Substitutions in a minibinder against a PfkB family carbohydrate kinase

A tyrosine, set on a strand beside leucine and isoleucine side chains, marks the site studied here on a PfkB family carbohydrate kinase from Enterobacterales. The binder was a 63-residue miniprotein. All structures and outcomes were computed, so they describe predicted interface quality that no experiment has checked.

Target sequence, possibly one domain of the enzyme: MKRDVVVIGSLNYDILIQQDRLPEVGETFTGNELMLMPGGKGANQAVQCSKLGLNVSMVGCVGNDIYGEHLINALHENNVSVANVLKRGTTTGIGIVQILESGDYCSTIIKGANYLLNENDISDNLFDGKPLVILQSEIPSHIVEYVIKVASMYQCKVILNNAPARSIAPSTLSSADYLVVNETEAS

Starting binder: MSETEIILSILAIIYFLNRSPSPEFTLEYDDDEKKVTLYPAGSDEVVVAQMDEDGDIKVELRN

The binder laid its first helix across the site, with I7 and L11 against that tyrosine, target Y178, and I57 joining them from a strand. Each mutant was made from the best design so far, called the reference, and compared with it.

The first mutant changed I to Y at position 13 and I to V at position 14. In the helix, I13 had rested on target Q48 and L52, and I14 on target Q45, N161 and V180. The pair was predicted to be harmful. V14 kept the same partners, but Y13 traded target L52 for Q45, and binder E3 lost its salt bridge to target K157. A ring may have fitted poorly, or the shorter valine may have packed more loosely.

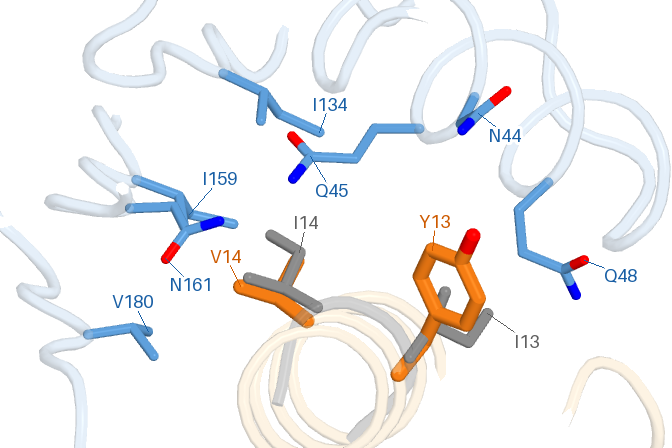
I to Y at 13 and I to V at 14 near target Q45, Q48, N161 and V180, with old side chains gray, new ones orange and target residues blue. These views use one predicted model apiece and draw its polar contacts as dashes; only those that persist from model to model count as bonds in the text.

Next came I to T at position 6, I to L at position 14 and L to N at position 17. I6 had touched target L54, I14 had lain on target Q45, N161 and V180, and L17 had only grazed target N44, Q45 and Q48. The predicted effect was neutral, and the reference stayed. T6 and L14 retained their partners, while N17 brushed target Q48. Leucine has the volume of isoleucine, which probably made it an easy replacement.

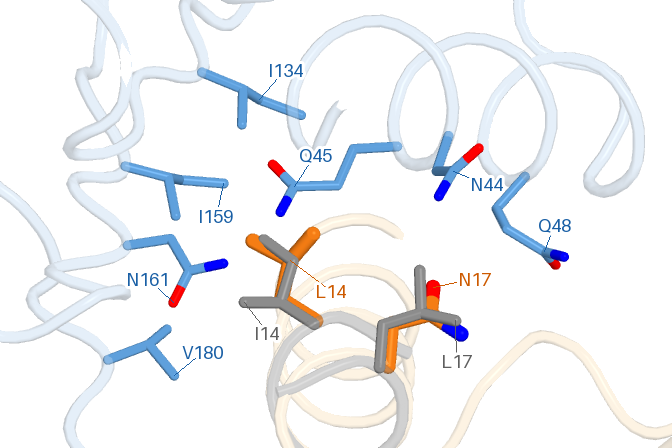
I to L at 14 and L to N at 17, with target Q45, Q48, N161 and V180.

The third mutant combined L to I at position 11 with Y to I at position 15. L11 had leaned on target I159 and Y178, whereas Y15 had no lasting partner. Here the predicted effect was negative. I11 met the same residues and I15 reached target V180, but binder S9 and P21 lost their contacts. Branching close to the backbone suits a helix less well, which may have outweighed the added contact.

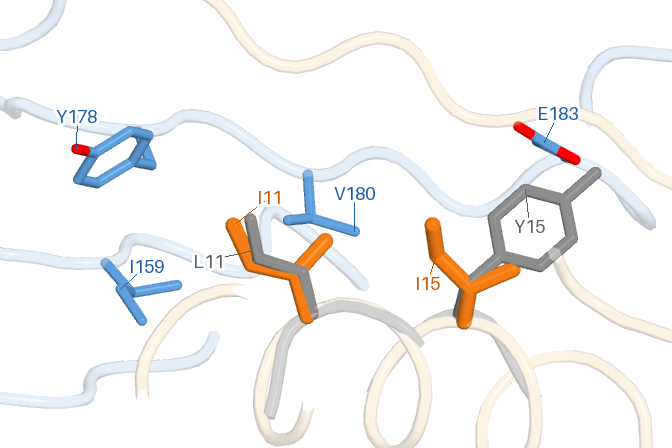
L to I at 11 and Y to I at 15, beside target I159, Y178 and V180.

I to V at position 10 was then tried with L to F at position 11 and F to L at position 25. I10 had sat against target C49, I134 and I159, L11 against target I159 and Y178, and the strand residue F25 against target Q48. This set was predicted to be very harmful. V10 exchanged target C49 for L132, F11 added target V180, and L25 stayed on target Q48. All three remained hydrophobic, so shape was the likely problem.

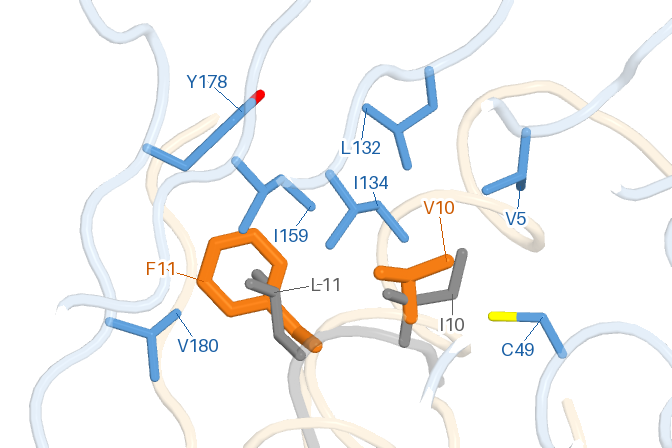
I to V at 10 and L to F at 11, among target C49, L132, I134, I159 and Y178.

Another mutant carried Y to L at position 15, which had lacked a steady contact, and L to F at position 17, which had skimmed target N44, Q45 and Q48. Its predicted effect was strongly negative. L15 lay lightly on target V180 and V181, and F17 settled on target Q48. These contacts did not explain the loss.

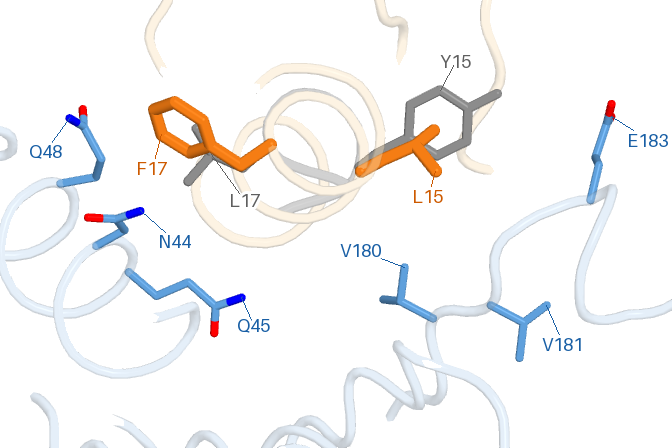
Y to L at 15 and L to F at 17, with target N44, Q45, Q48, V180 and V181.

The sixth mutant changed R to Y at position 19 and F to Y at position 25. R19, in the helix, had formed a salt bridge with target E183, and F25 had covered target Q48. Together they were predicted to be helpful, and this mutant became the reference. Y19 scarcely reached target Y105, while Y25 kept its packing on target Q48 and added a hydrogen bond to it. Binder L17 also closed onto target Q45. Tyrosine offers a glutamine both a flat face and a hydroxyl, a plausible but unisolated source of the gain.

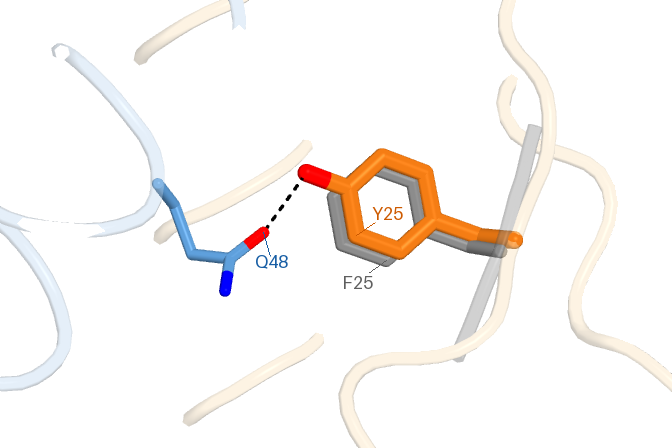
F to Y at 25, next to target Q48.

E to Q at position 3, I to Q at position 7 and Y to A at position 15 followed. E3 had paired with target K157, I7 had pressed on target Y178, and Y15 now grazed target V180 and V181. The trio was predicted to be harmless, leaving the reference in place. Q3 had no steady partner and A15 hardly met target V180, but Q7 formed a hydrogen bond with target Y178. That bond may have compensated for the lost packing.

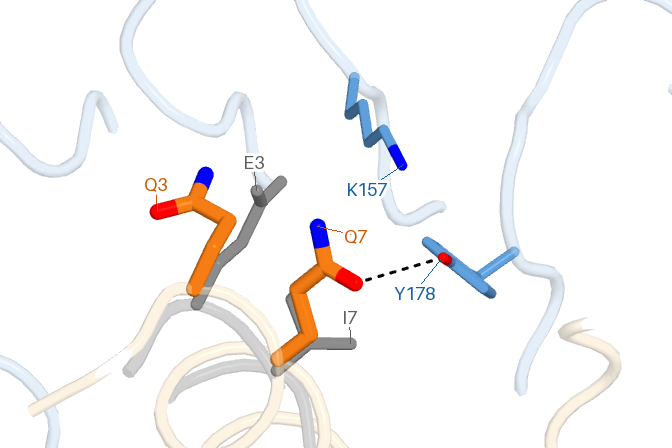
E to Q at 3 and I to Q at 7, with target K157 and Y178.

The eighth mutant changed D to K at position 56, a strand position with no regular target contact. The predicted effect was neutral, and the substitution was not kept. K56 found no partner either, so the charge was probably too distant to matter.

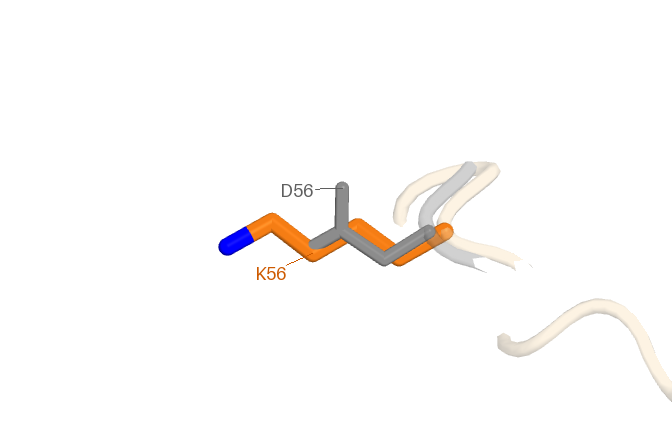
D to K at 56, with no target residue near enough to draw.

Y to R at position 19 was paired with Y to A at position 25. Y19 had brushed target Y105, and Y25 had both packed against and hydrogen bonded to target Q48. A large negative effect was predicted. R19 recovered the salt bridge to target E183, but A25 lost contact with the target. Since the starting binder had also carried R19, the missing ring was the likelier cause.

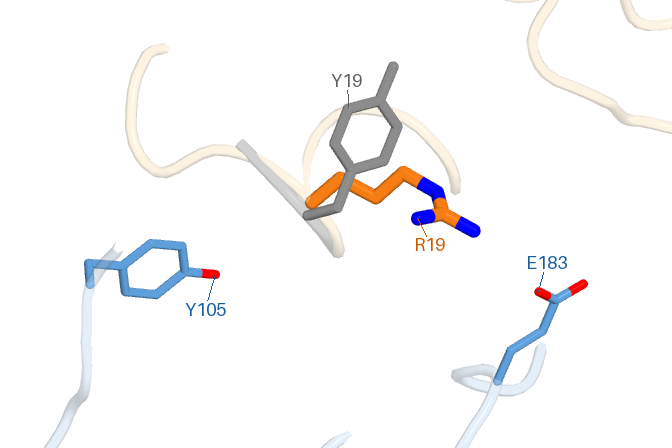
Y to R at 19, with target Y105 and E183.

The tenth mutant introduced E to R at position 3, the partner of target K157, and I to L at position 6, the neighbor of target L54. These were predicted to be harmless, and neither was carried forward. R3 only skimmed target K157, while L6 preserved the hydrophobic contact. Charges near the end of a helix are often well solvated, perhaps explaining why the reversal was tolerated.

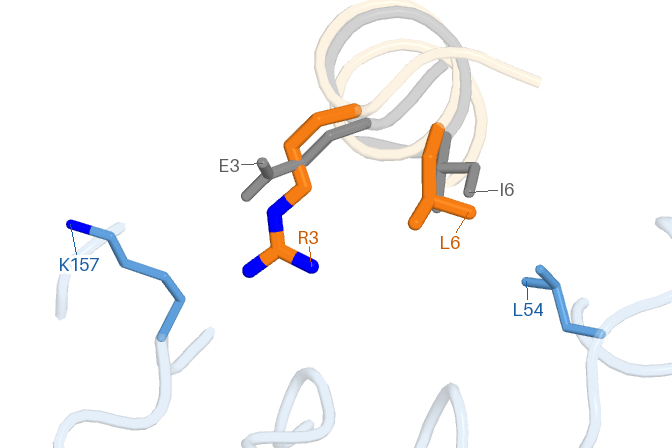
E to R at 3 and I to L at 6, beside target K157 and L54.

Then came E to K at position 3, I to V at position 7 and I to P at position 14. E3 had bridged to target K157, I7 had met target Y178, and I14 had rested on target Q45, N161 and V180. The combination was predicted to be severely harmful, and the binder could no longer be placed reliably. Proline lacks the backbone NH that a helix needs, making P14 the leading suspect.

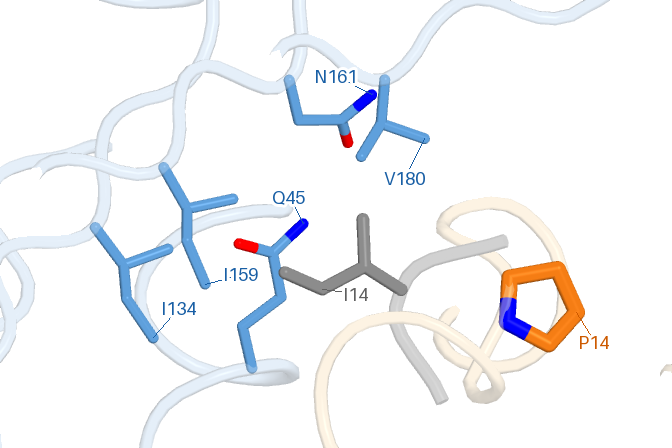
I to P at 14, overlaid on the reference pose near target Q45, N161 and V180.

The twelfth mutant carried only E to Q at position 3, where glutamate had formed the salt bridge with target K157. It was predicted to be harmless, and the reference was unchanged. Q3 held no steady contact, which suggested that the bridge contributed little.

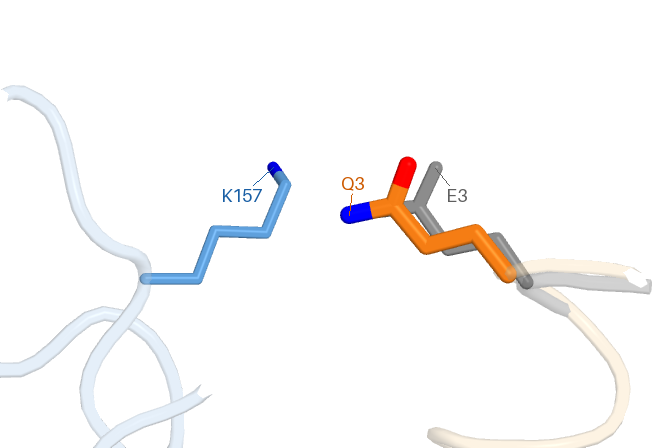
E to Q at 3, beside target K157.

I to V at position 6 was combined with Y to L at position 15. I6 had lain on target L54, and Y15 had been in faint contact with target V180 and V181. The predicted effect was negative. V6 kept its partner, L15 packed against target V180, and binder E3 lost its salt bridge. Because position 6 had accepted threonine and leucine, suspicion fell on L15, though the contacts gave no clear reason.

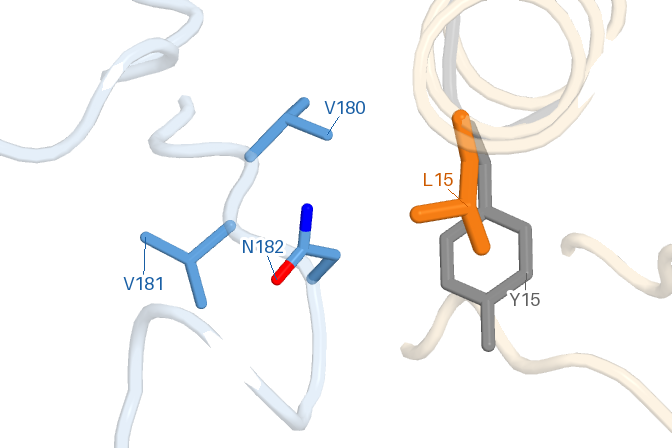
Y to L at 15, with target V180, V181 and N182.

The fourteenth mutant joined E to Q at position 3 with I to R at position 10. E3 had paired with target K157, and I10 had touched target C49 in a hydrophobic hollow. This was predicted to be very harmful, and no dependable binding arrangement emerged. Q3 alone had been harmless, so the damage pointed to R10, presumably a long, charged side chain forced into nonpolar surroundings.

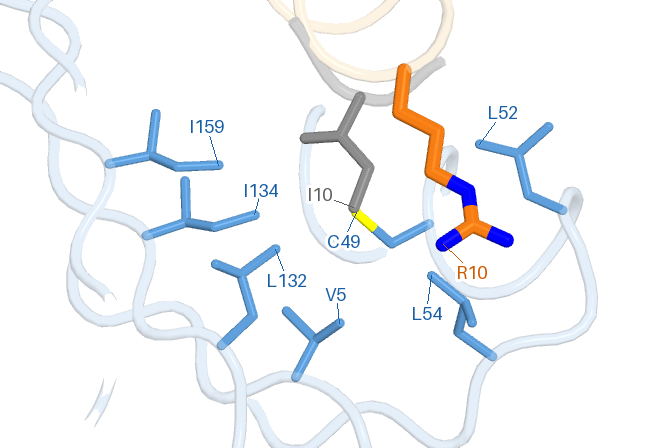
I to R at 10, amid target V5, C49, L52, L132, I134 and I159.

P to N at position 23 altered a loop residue that had just reached target Q48. The substitution was predicted to be helpful and passed into the reference. N23 touched target Q48 just as lightly, so contacts did not account for the gain. Releasing the backbone from proline may have let the loop settle better.

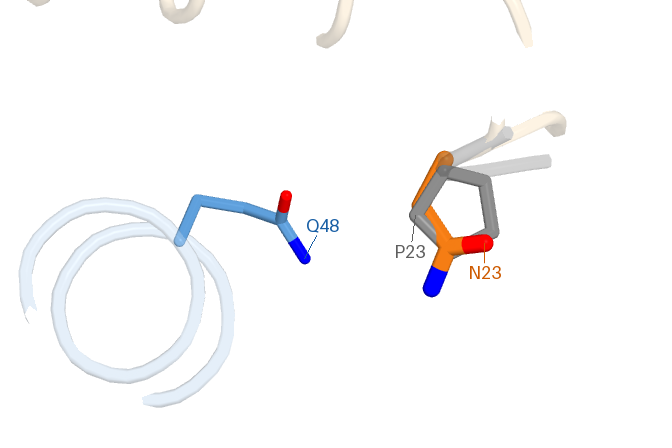
P to N at 23, near target Q48.

The next mutant changed L to I at position 11 and Y to V at position 25. L11 had packed against target I159 and Y178, and Y25 had held target Q48 by packing and a hydrogen bond. The predicted effect was strongly negative. I11 added target V180 to its partners, but V25 was left grazing target Q48. Valine probably could not replace the ring, although I11 had also appeared in an earlier harmful mutant.

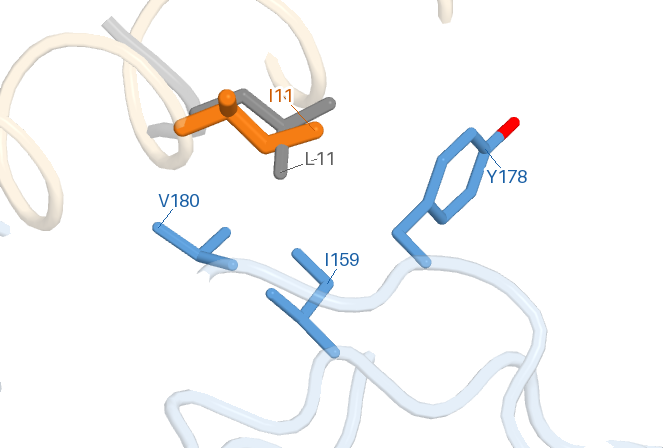
L to I at 11, with target I159, Y178 and V180.

S to K at position 9 came with P to L at position 21 and D to S at position 32. S9, in the helix, had touched target L52, while the loop residues P21 and D32 had no steady partners in the reference. The predicted effect was positive, and all three were carried forward. K9 stayed on target L52, S32 remained clear of the target, and L21 nestled against target V97, I99 and Y105. Covering that hydrophobic patch was the likeliest benefit, though L21 was never tested alone.

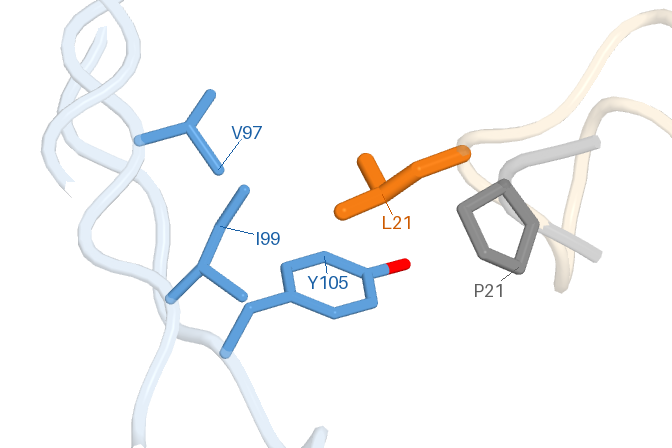
P to L at 21, with target V97, I99 and Y105.

The eighteenth mutant changed I to P at position 13 and L to T at position 17. I13 had lain on target Q48 and L52, and L17 now rested on target N44 and Q45. The pair was predicted to be harmful. P13 only brushed target Q48, and T17 only skimmed target K41 and Q48. Smaller side chains and a proline within the helix probably loosened the packing.

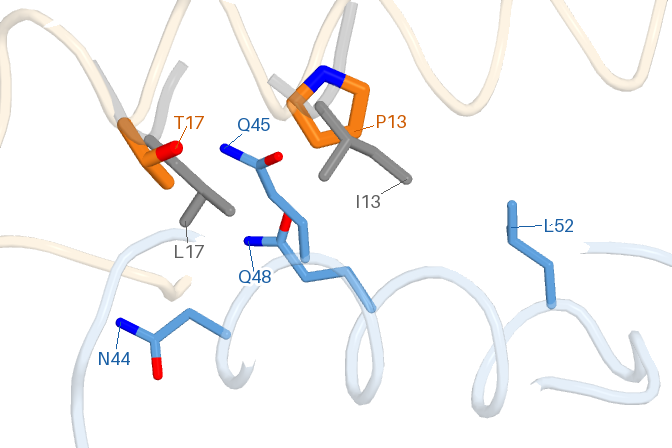
I to P at 13 and L to T at 17, near target N44, Q45, Q48 and L52.

The best design overall was the seventeenth mutant, whose interface was confidently modelled and predicted to be far better than that of the start. It had accumulated K9, Y19, L21, N23, Y25 and S32.

Final binder: MSETEIILKILAIIYFLNYSLSNEYTLEYDDSEKKVTLYPAGSDEVVVAQMDEDGDIKVELRN

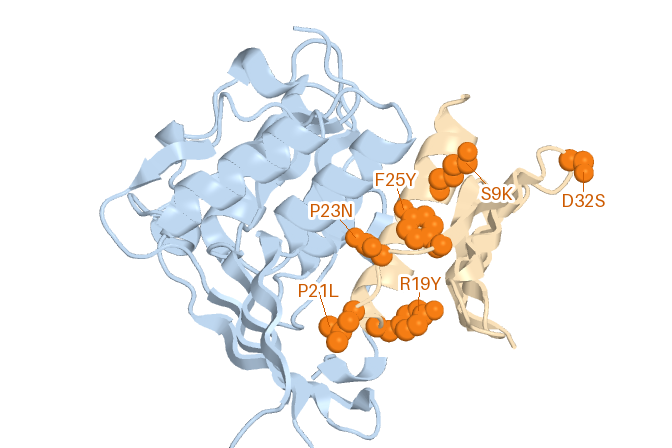
The final complex, with the target pale blue, the binder pale orange and side chains that differ from the start as orange spheres.

For this target, the predictions favored an unbroken helix with a well-fitted aliphatic face. That meant binder I10 against target C49, I134 and I159, L11 against target I159 and Y178, I13 against target Q48 and L52, and isoleucine or leucine at 14 against target Q45, N161 and V180. The hydrogen bond from binder N18 to target N161 and the packing of binder I57 on target Y178 were present at both start and finish, but neither residue was varied. Beyond the helix, the favored binder had tyrosine at 25 on target Q48, asparagine at 23, and leucine at 21 on target V97, I99 and Y105.

Binder positions 3, 6, 7 and 56 allowed some latitude, and the salt bridges appeared dispensable. The predictions argued against arginine at 10, proline at 13 or 14, loss of the ring at 25, isoleucine at 11, and leucine or isoleucine at 15, although most of these were seen only alongside other substitutions.